# Reshaping a minibinder against XerC

The starting design was a helical minibinder of 93 residues, rich in charged side chains, that could not be placed on its target with any confidence. That target was the core-binding domain of the tyrosine recombinase XerC from Stutzerimonas stutzeri.

Target sequence: MQNELDAYFEYLRSARQLSGHSLDAYRRDLDKVLTYCERERIAGWRDLQGRHLRHLIAEQHRQGQSSRSLARLLSSVRGLYRYLN

Starting design: RRRRRRRIIREIKEEEIAAEREEYVIRFLAEFFGLSTDEVTTLIRQVTTTTTKKNRRRRRQLRQVLAIANRLFEIEIEMIKKRERSEERRERR

In silico complex, binder last:
Amino acid sequence: MQNELDAYFEYLRSARQLSGHSLDAYRRDLDKVLTYCERERIAGWRDLQGRHLRHLIAEQHRQGQSSRSLARLLSSVRGLYRYLN
Amino acid sequence: RRRRRRRIIREIKEEEIAAEREEYVIRFLAEFFGLSTDEVTTLIRQVTTTTTKKNRRRRRQLRQVLAIANRLFEIEIEMIKKRERSEERRERR
Repeated sequence: MQNELDAYFEYLRSARQLSGHSLDAYRRDLDKVLTYCERERIAGWRDLQGRHLRHLIAEQHRQGQSSRSLARLLSSVRGLYRYLN
Repeated sequence: RRRRRRRIIREIKEEEIAAEREEYVIRFLAEFFGLSTDEVTTLIRQVTTTTTKKNRRRRRQLRQVLAIANRLFEIEIEMIKKRERSEERRERR
């Protein structure tokens, strides 16, 4: 999982020229997803399912994350899956 | 024959996706708010037909959660597409 993520960030940096602040935000969002995957023993991006994302979103909301921050996290995930496709 | 098959499959998937999206969004809202699906439907109807100051904050929250639910559904579609494309590539090789 980490190798694909590193490749994605290199793609974002070199091909899309995102700002440093945008890359930092995306990295933080996707690190939350990786931490969740490690805890739940989800081995690959193919094994991550919608129910897992719903569970993660509910956890983050209970921990005080705003709906705007949650929407950004999901935008980061969507961008990753479009890249992996 | 291949174009006809692809068009028919596309039309079926579009109709199924639209129906699945609606169900997905309602289920997500029910879980998120701790309500039944009937209560979610009632909530949406009440908020859309009545505009008061109390409903303004609730309408904003509902719109935000709807956006989350729809985005989650789109991600799930992308996850399915990734599995299907990977299977096709392995079979063709």

All structures and effects on binding described here were computed, and none was measured. Each step mutated the best design so far, called the incumbent.

## 1. p.Glu74Asp/p.Met79His

Binder residues Glu74 and Met79, both in helix 3, had no reliably placed contacts. The predicted outcome for engagement of the target was a loss, so the starting design stayed. The variant's pose was also uncertain, leaving the loss unexplained.

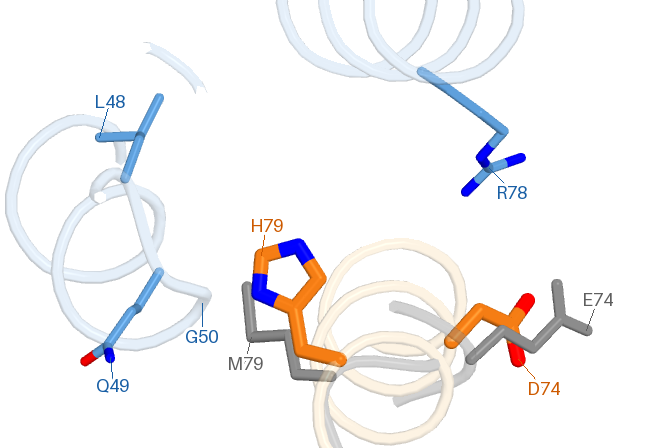
Binder mutations p.Met79His and p.Glu74Asp with target Leu48, Gln49, Gly50 and Arg78, the old binder laid onto the new pose (old side chains gray, new ones orange, target residues blue). Only one of the repeated predictions is pictured each time, with dashes for its possible hydrogen bonds; only those that persist from model to model count as bonds in the text.

## 2. p.Arg71Asp/p.Arg85Tyr

Two helix 3 arginines without clear partners became aspartate and tyrosine. The variant brought no predicted gain or loss and was set aside. Reducing the binder's positive charge this way did not settle its pose.

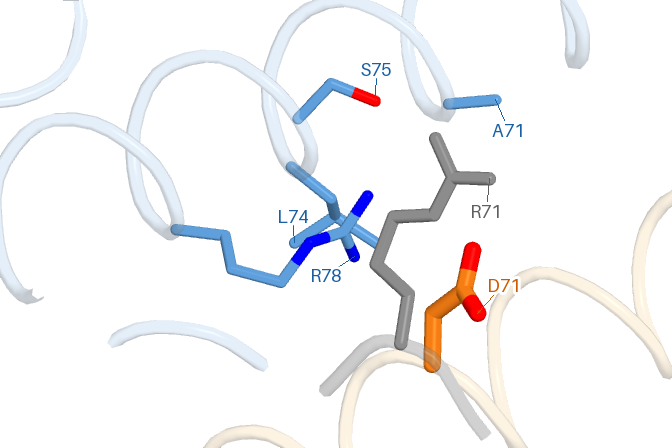
Binder p.Arg71Asp with target Ala71, Leu74, Ser75 and Arg78.

## 3. p.Ile68Ala

Ile68, also in binder helix 3 and without dependable contacts, was trimmed to alanine. Predicted affinity hardly moved, and the pose remained unresolved. Isoleucine stayed.

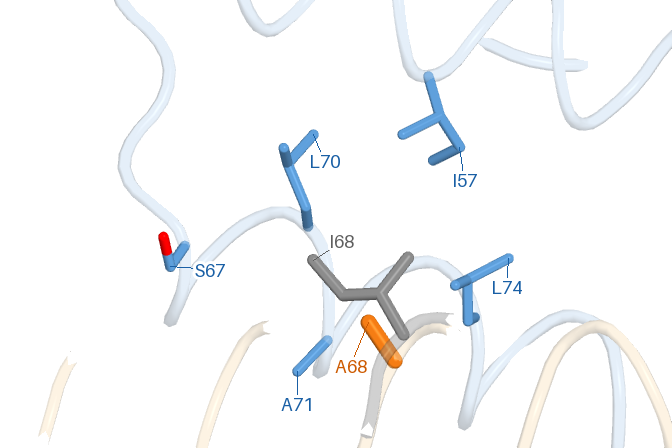
Binder p.Ile68Ala with target Ile57, Ser67, Leu70, Ala71 and Leu74.

## 4. p.Leu72Ile

One turn along, binder Leu72 had no established partner when it became isoleucine. The computed outcome for binding was essentially no change. Ile72 did rest against target Arg54 and Leu74, but these contacts brought no clear advantage, and the mutation was not kept.

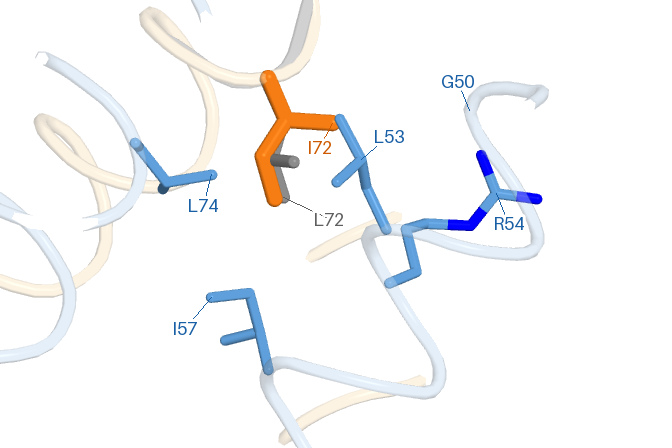
Binder p.Leu72Ile with target Leu53, Arg54, Ile57 and Leu74.

## 5. p.Leu72Phe/p.Glu78Trp

Aromatic rings replaced Leu72 and Glu78 in binder helix 3, neither of which had definite contacts. The pair was predicted to underperform the incumbent and was dropped. Excess bulk may have been responsible, though there was no trustworthy pose to show it.

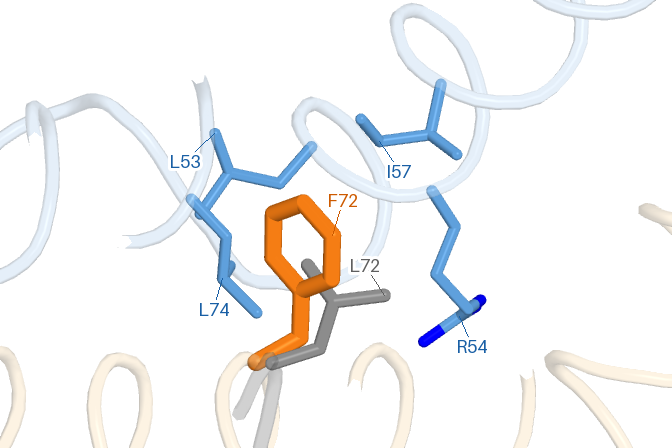
Binder p.Leu72Phe with target Leu53, Arg54, Ile57 and Leu74.

## 6. p.Arg71Gln

Binder Arg71, still without a defined partner, became glutamine. The predicted effect on target engagement was an improvement, making this the incumbent.

Gln71 lay against target Leu74 and hydrogen-bonded to target Ser75. Since aspartate had not helped in step 2, albeit alongside another mutation, the benefit probably came from the fit of a neutral amide as well as the removal of arginine.

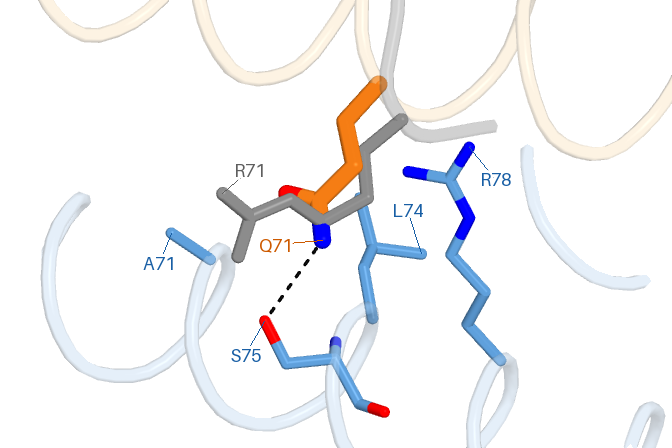
Binder p.Arg71Gln with target Ala71, Leu74, Ser75 and Arg78.

## 7. p.Ile68Leu/p.Glu78Leu

Binder Ile68 now touched target Ser67, Leu70, Ala71 and Leu74, while binder Glu78 formed salt bridges with target Arg78 and Arg82. The double leucine variant was a keeper, predicted to bind better.

Leu68 retained all those partners except Ser67. Leu78 lay along target Arg78, Tyr81 and Arg82 and made a backbone hydrogen bond to Asn85. Binder Ile75 also reached target Val77, and binder Met79 reached target Leu48 and Gln49. Broader nonpolar packing may have outweighed the lost salt bridges, but neither mutation was tested alone.

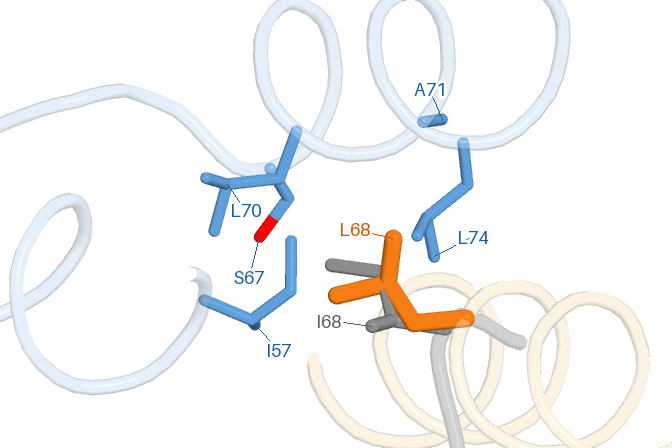
Binder p.Ile68Leu with target Ser67, Leu70, Ala71 and Leu74.

## 8. p.Lys82Tyr

Farther along helix 3, binder Lys82 touched target Leu84 and made a backbone hydrogen bond to Asn85. With tyrosine there, predicted affinity moved upward, and the mutation was carried forward.

Tyr82 preserved both interactions and added target Trp45, Arg46 and Tyr81. Its broad ring likely suited this junction of loop and helix, where aromatic side chains offer a surface that flexible lysine covers poorly.

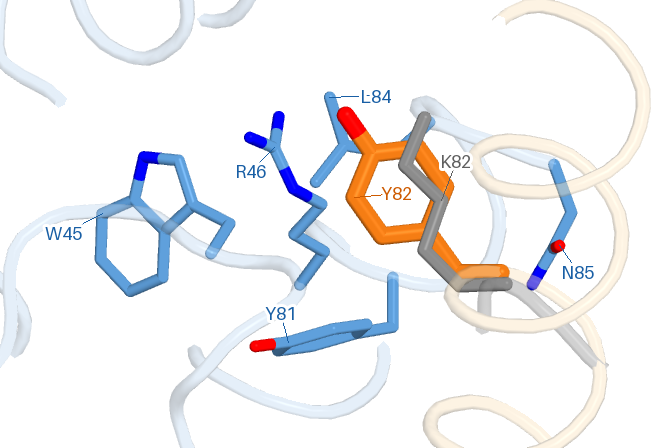
Binder p.Lys82Tyr with target Trp45, Arg46, Tyr81, Leu84 and Asn85.

## 9. p.Glu74Arg/p.Tyr82Ile

This step changed binder Glu74, which formed a salt bridge with target Arg78, and Tyr82, in the patch around target Trp45 and Tyr81. The modelled outcome was a decline in binding, and the incumbent stayed.

Arg74 put positive charge beside target Arg78, while Ile82 lost Trp45 and the hydrogen bond to Asn85. Hydrogen bonds from binder Tyr24, Gln71 and Leu78 also disappeared. Both repulsion and the missing ring could have contributed.

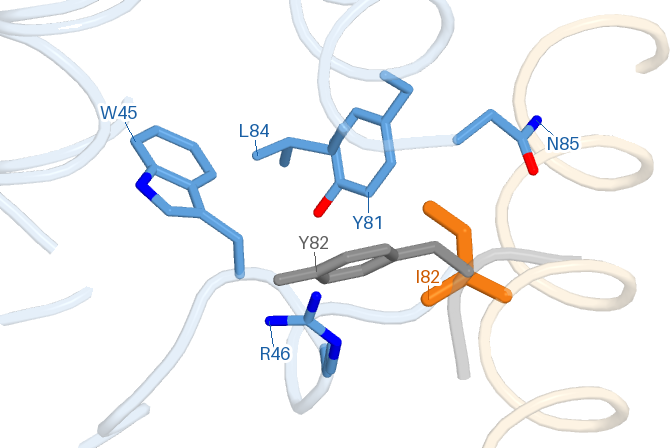
Binder p.Tyr82Ile with target Trp45, Arg46, Tyr81, Leu84 and Asn85.

## 10. p.Phe28Thr/p.Glu76Arg

Phe28 in binder helix 1 leaned on target Arg54. Glu76 in helix 3 formed a salt bridge with that arginine and touched target Gly50. The variant roughly matched the incumbent in predicted binding and was not adopted.

Thr28 still reached Arg54, but Arg76 had no lasting contact, and binder Tyr24 lost its hydrogen bond to Arg54. New packing by binder Glu31 and Phe32 around target Ile57 and Ala58 may have compensated.

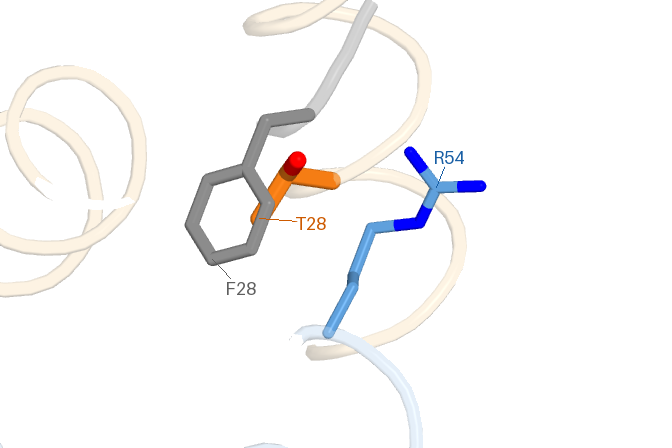
Binder p.Phe28Thr with target Arg54.

## 11. p.Glu76Ala/p.Arg90His

Binder Glu76 paired with target Arg54, whereas Arg90, late in helix 3, sat near the like charge of target Arg46. Predicted engagement was about unchanged, and neither mutation was kept.

Ala76 only grazed target Gly50, and His90 had no stable partner. Either losing an attraction offset losing a repulsion, or neither mattered much.

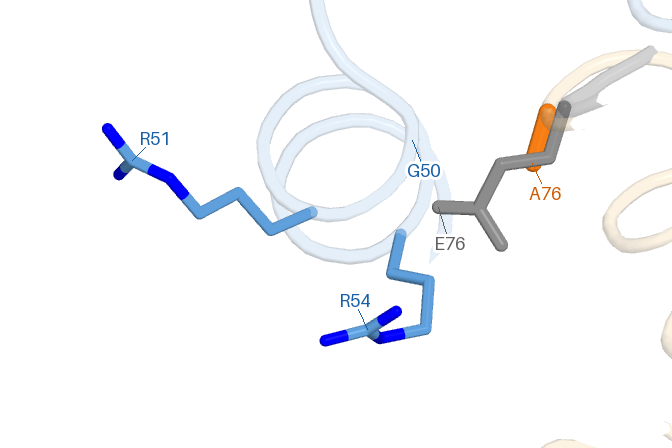
Binder p.Glu76Ala with target Gly50, Arg51 and Arg54.

## 12. p.Ser86Leu

Ser86 in binder helix 3 touched target Arg46. The leucine variant offered no expected gain or loss, so serine stayed. Leu86 met the same arginine, now joined by binder Arg83, suggesting that extra contact with this loop residue was worth little.

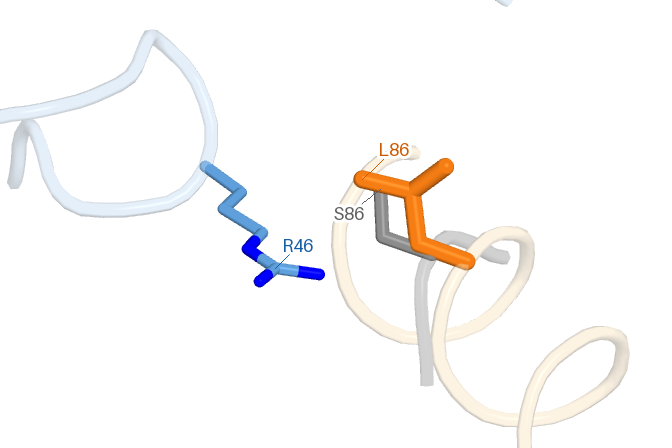
Binder p.Ser86Leu with target Arg46.

## 13. p.Glu31Gln/p.Leu72Ala

Glu31 in binder helix 1 formed a salt bridge with target Arg54, and binder Leu72 contacted target Leu53 and Leu74. Under these mutations, predicted affinity rose sharply, giving a new incumbent.

Gln31 spread across target Arg54, His55 and Ala58, while Ala72 kept only Leu74. Binder Tyr24 traded its hydrogen bond with Arg54 for one to the backbone of target Gly50, and binder Arg27 settled against Arg54. Binder Glu76 lost its salt bridge, and Gln64 its contact with target Ser67.

A smaller residue at 72 may have let the helices seat better, with glutamine fitting the resulting surface. Their separate contributions remained unknown.

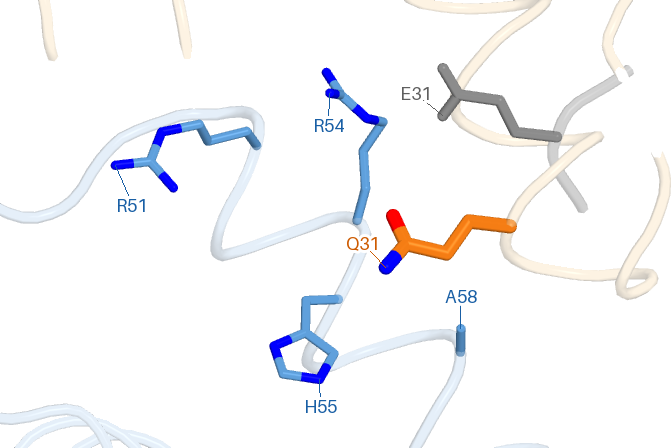
Binder p.Glu31Gln with target Arg51, Arg54, His55 and Ala58.

## 14. p.Phe32Tyr

A hydroxyl was added to Phe32 in binder helix 1, which nestled among target Ile57, His61 and Leu70. The computed outcome was no appreciable change, and phenylalanine stayed. Tyr32 kept those contacts and hydrogen-bonded to His61, perhaps only repaying the cost of taking the hydroxyl out of water.

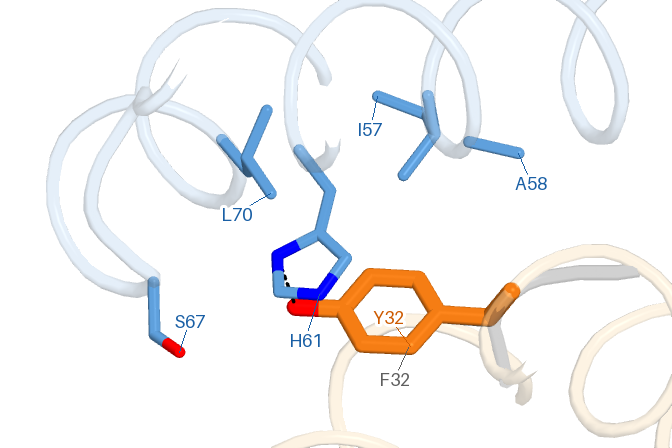
Binder p.Phe32Tyr with target Ile57, His61 and Leu70.

## 15. p.Phe28Gly/p.Leu78Arg

Binder Phe28 covered target Arg54 and Ile57, while binder Leu78 touched target Tyr81 and made a backbone hydrogen bond to Asn85. The variant fell far below the incumbent in predicted binding and was discarded.

Gly28 scarcely reached Arg54, and binder Gln31 lost target His55. The new arginine kept the backbone bond but left Tyr81 and sat near positively charged target Arg82. Lost packing, repulsion and glycine's tendency to weaken helices were all plausible causes.

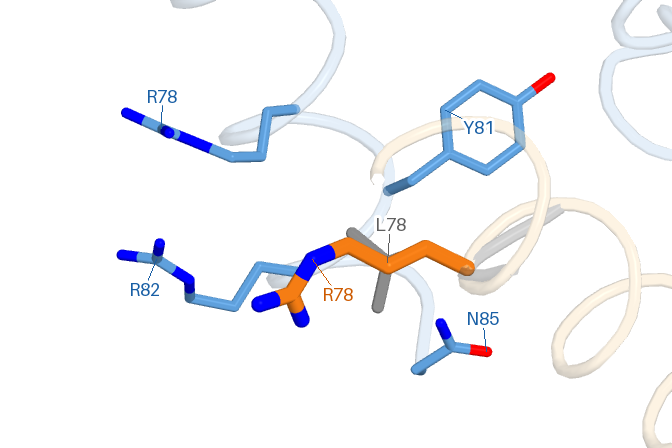
Binder p.Leu78Arg with target Arg78, Tyr81, Arg82 and Asn85.

## 16. p.Arg6Glu

Arg6, early in binder helix 1, made no persistent target contact. Reversing its charge left predicted engagement much the same, so arginine stayed. Glu6 found no partner either, and was probably too distant to matter.

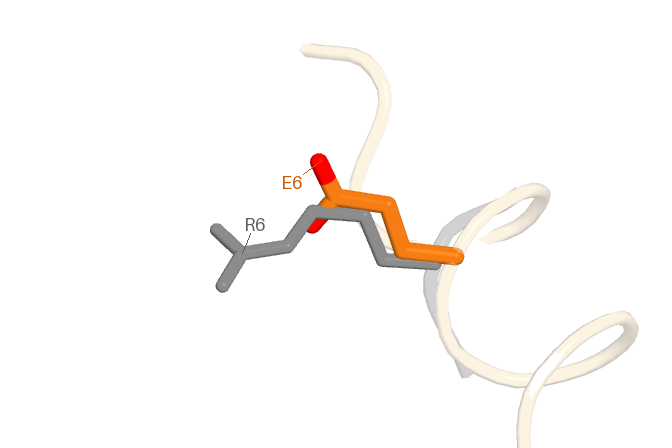
Binder p.Arg6Glu, with no target residue near enough to draw.

## 17. p.Leu68Met

Binder Leu68 sat against target Leu70, Ala71 and Leu74. The methionine variant was predicted to bind about equally well, and the incumbent stood.

Met68 kept both leucines but lost Ala71. Binder Ala72 also lost target Leu74, and binder Met79 lost target Leu53. The contacts did not explain why these losses cost so little.

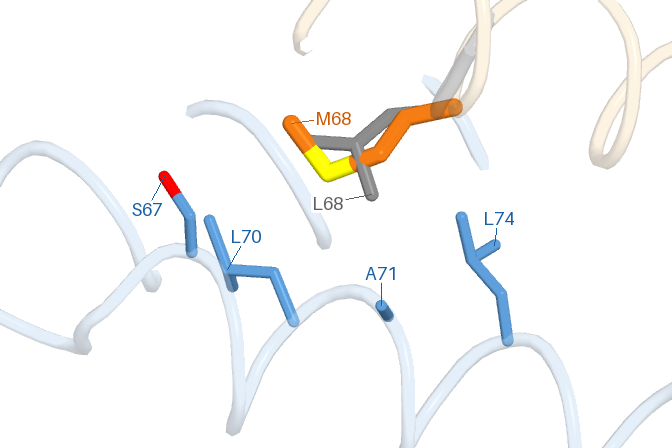
Binder p.Leu68Met with target Ser67, Leu70, Ala71 and Leu74.

## What this target wants from a binder

The best design came from step 13 and carried p.Glu31Gln/p.Ile68Leu/p.Arg71Gln/p.Leu72Ala/p.Glu78Leu/p.Lys82Tyr. It had a confidently modelled interface and was predicted to bind far better than the start.

Final design: RRRRRRRIIREIKEEEIAAEREEYVIRFLAQFFGLSTDEVTTLIRQVTTTTTKKNRRRRRQLRQVLALANQAFEIEILMIKYRERSEERRERR

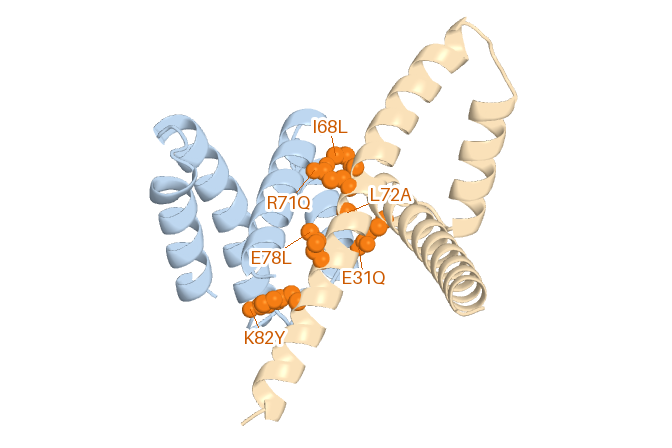
The final complex, with the target pale blue, the binder pale orange and side chains that differ from the start as orange spheres.

The predictions favored a largely uncharged contact face across two binder helices. On helix 3, Leu68, a small Ala72 and Ile75 gathered around target Leu74, while the amide of Gln71 bonded to target Ser75. Nonpolar Leu78 and Met79 met target Tyr81, and aromatic Tyr82 extended to target Trp45. On helix 1, Tyr24, Arg27, Phe28, a neutral Gln31 and Phe32 covered the target helix from Gly50 to His61. Of the retained mutations, only those at 71 and 82 were isolated; the rest succeeded in pairs.

Although the site was rich in arginine, predicted binding improved in steps that gave up salt bridges, so the models appeared to favor fit over charge pairing. They disfavored variants that placed arginine near target Arg78 or Arg82 while removing a binder ring at 82 or 28. Those results came from paired mutations, as did the less interpretable warnings against bulky rings at binder positions 72 and 78 and against Asp74 with His79.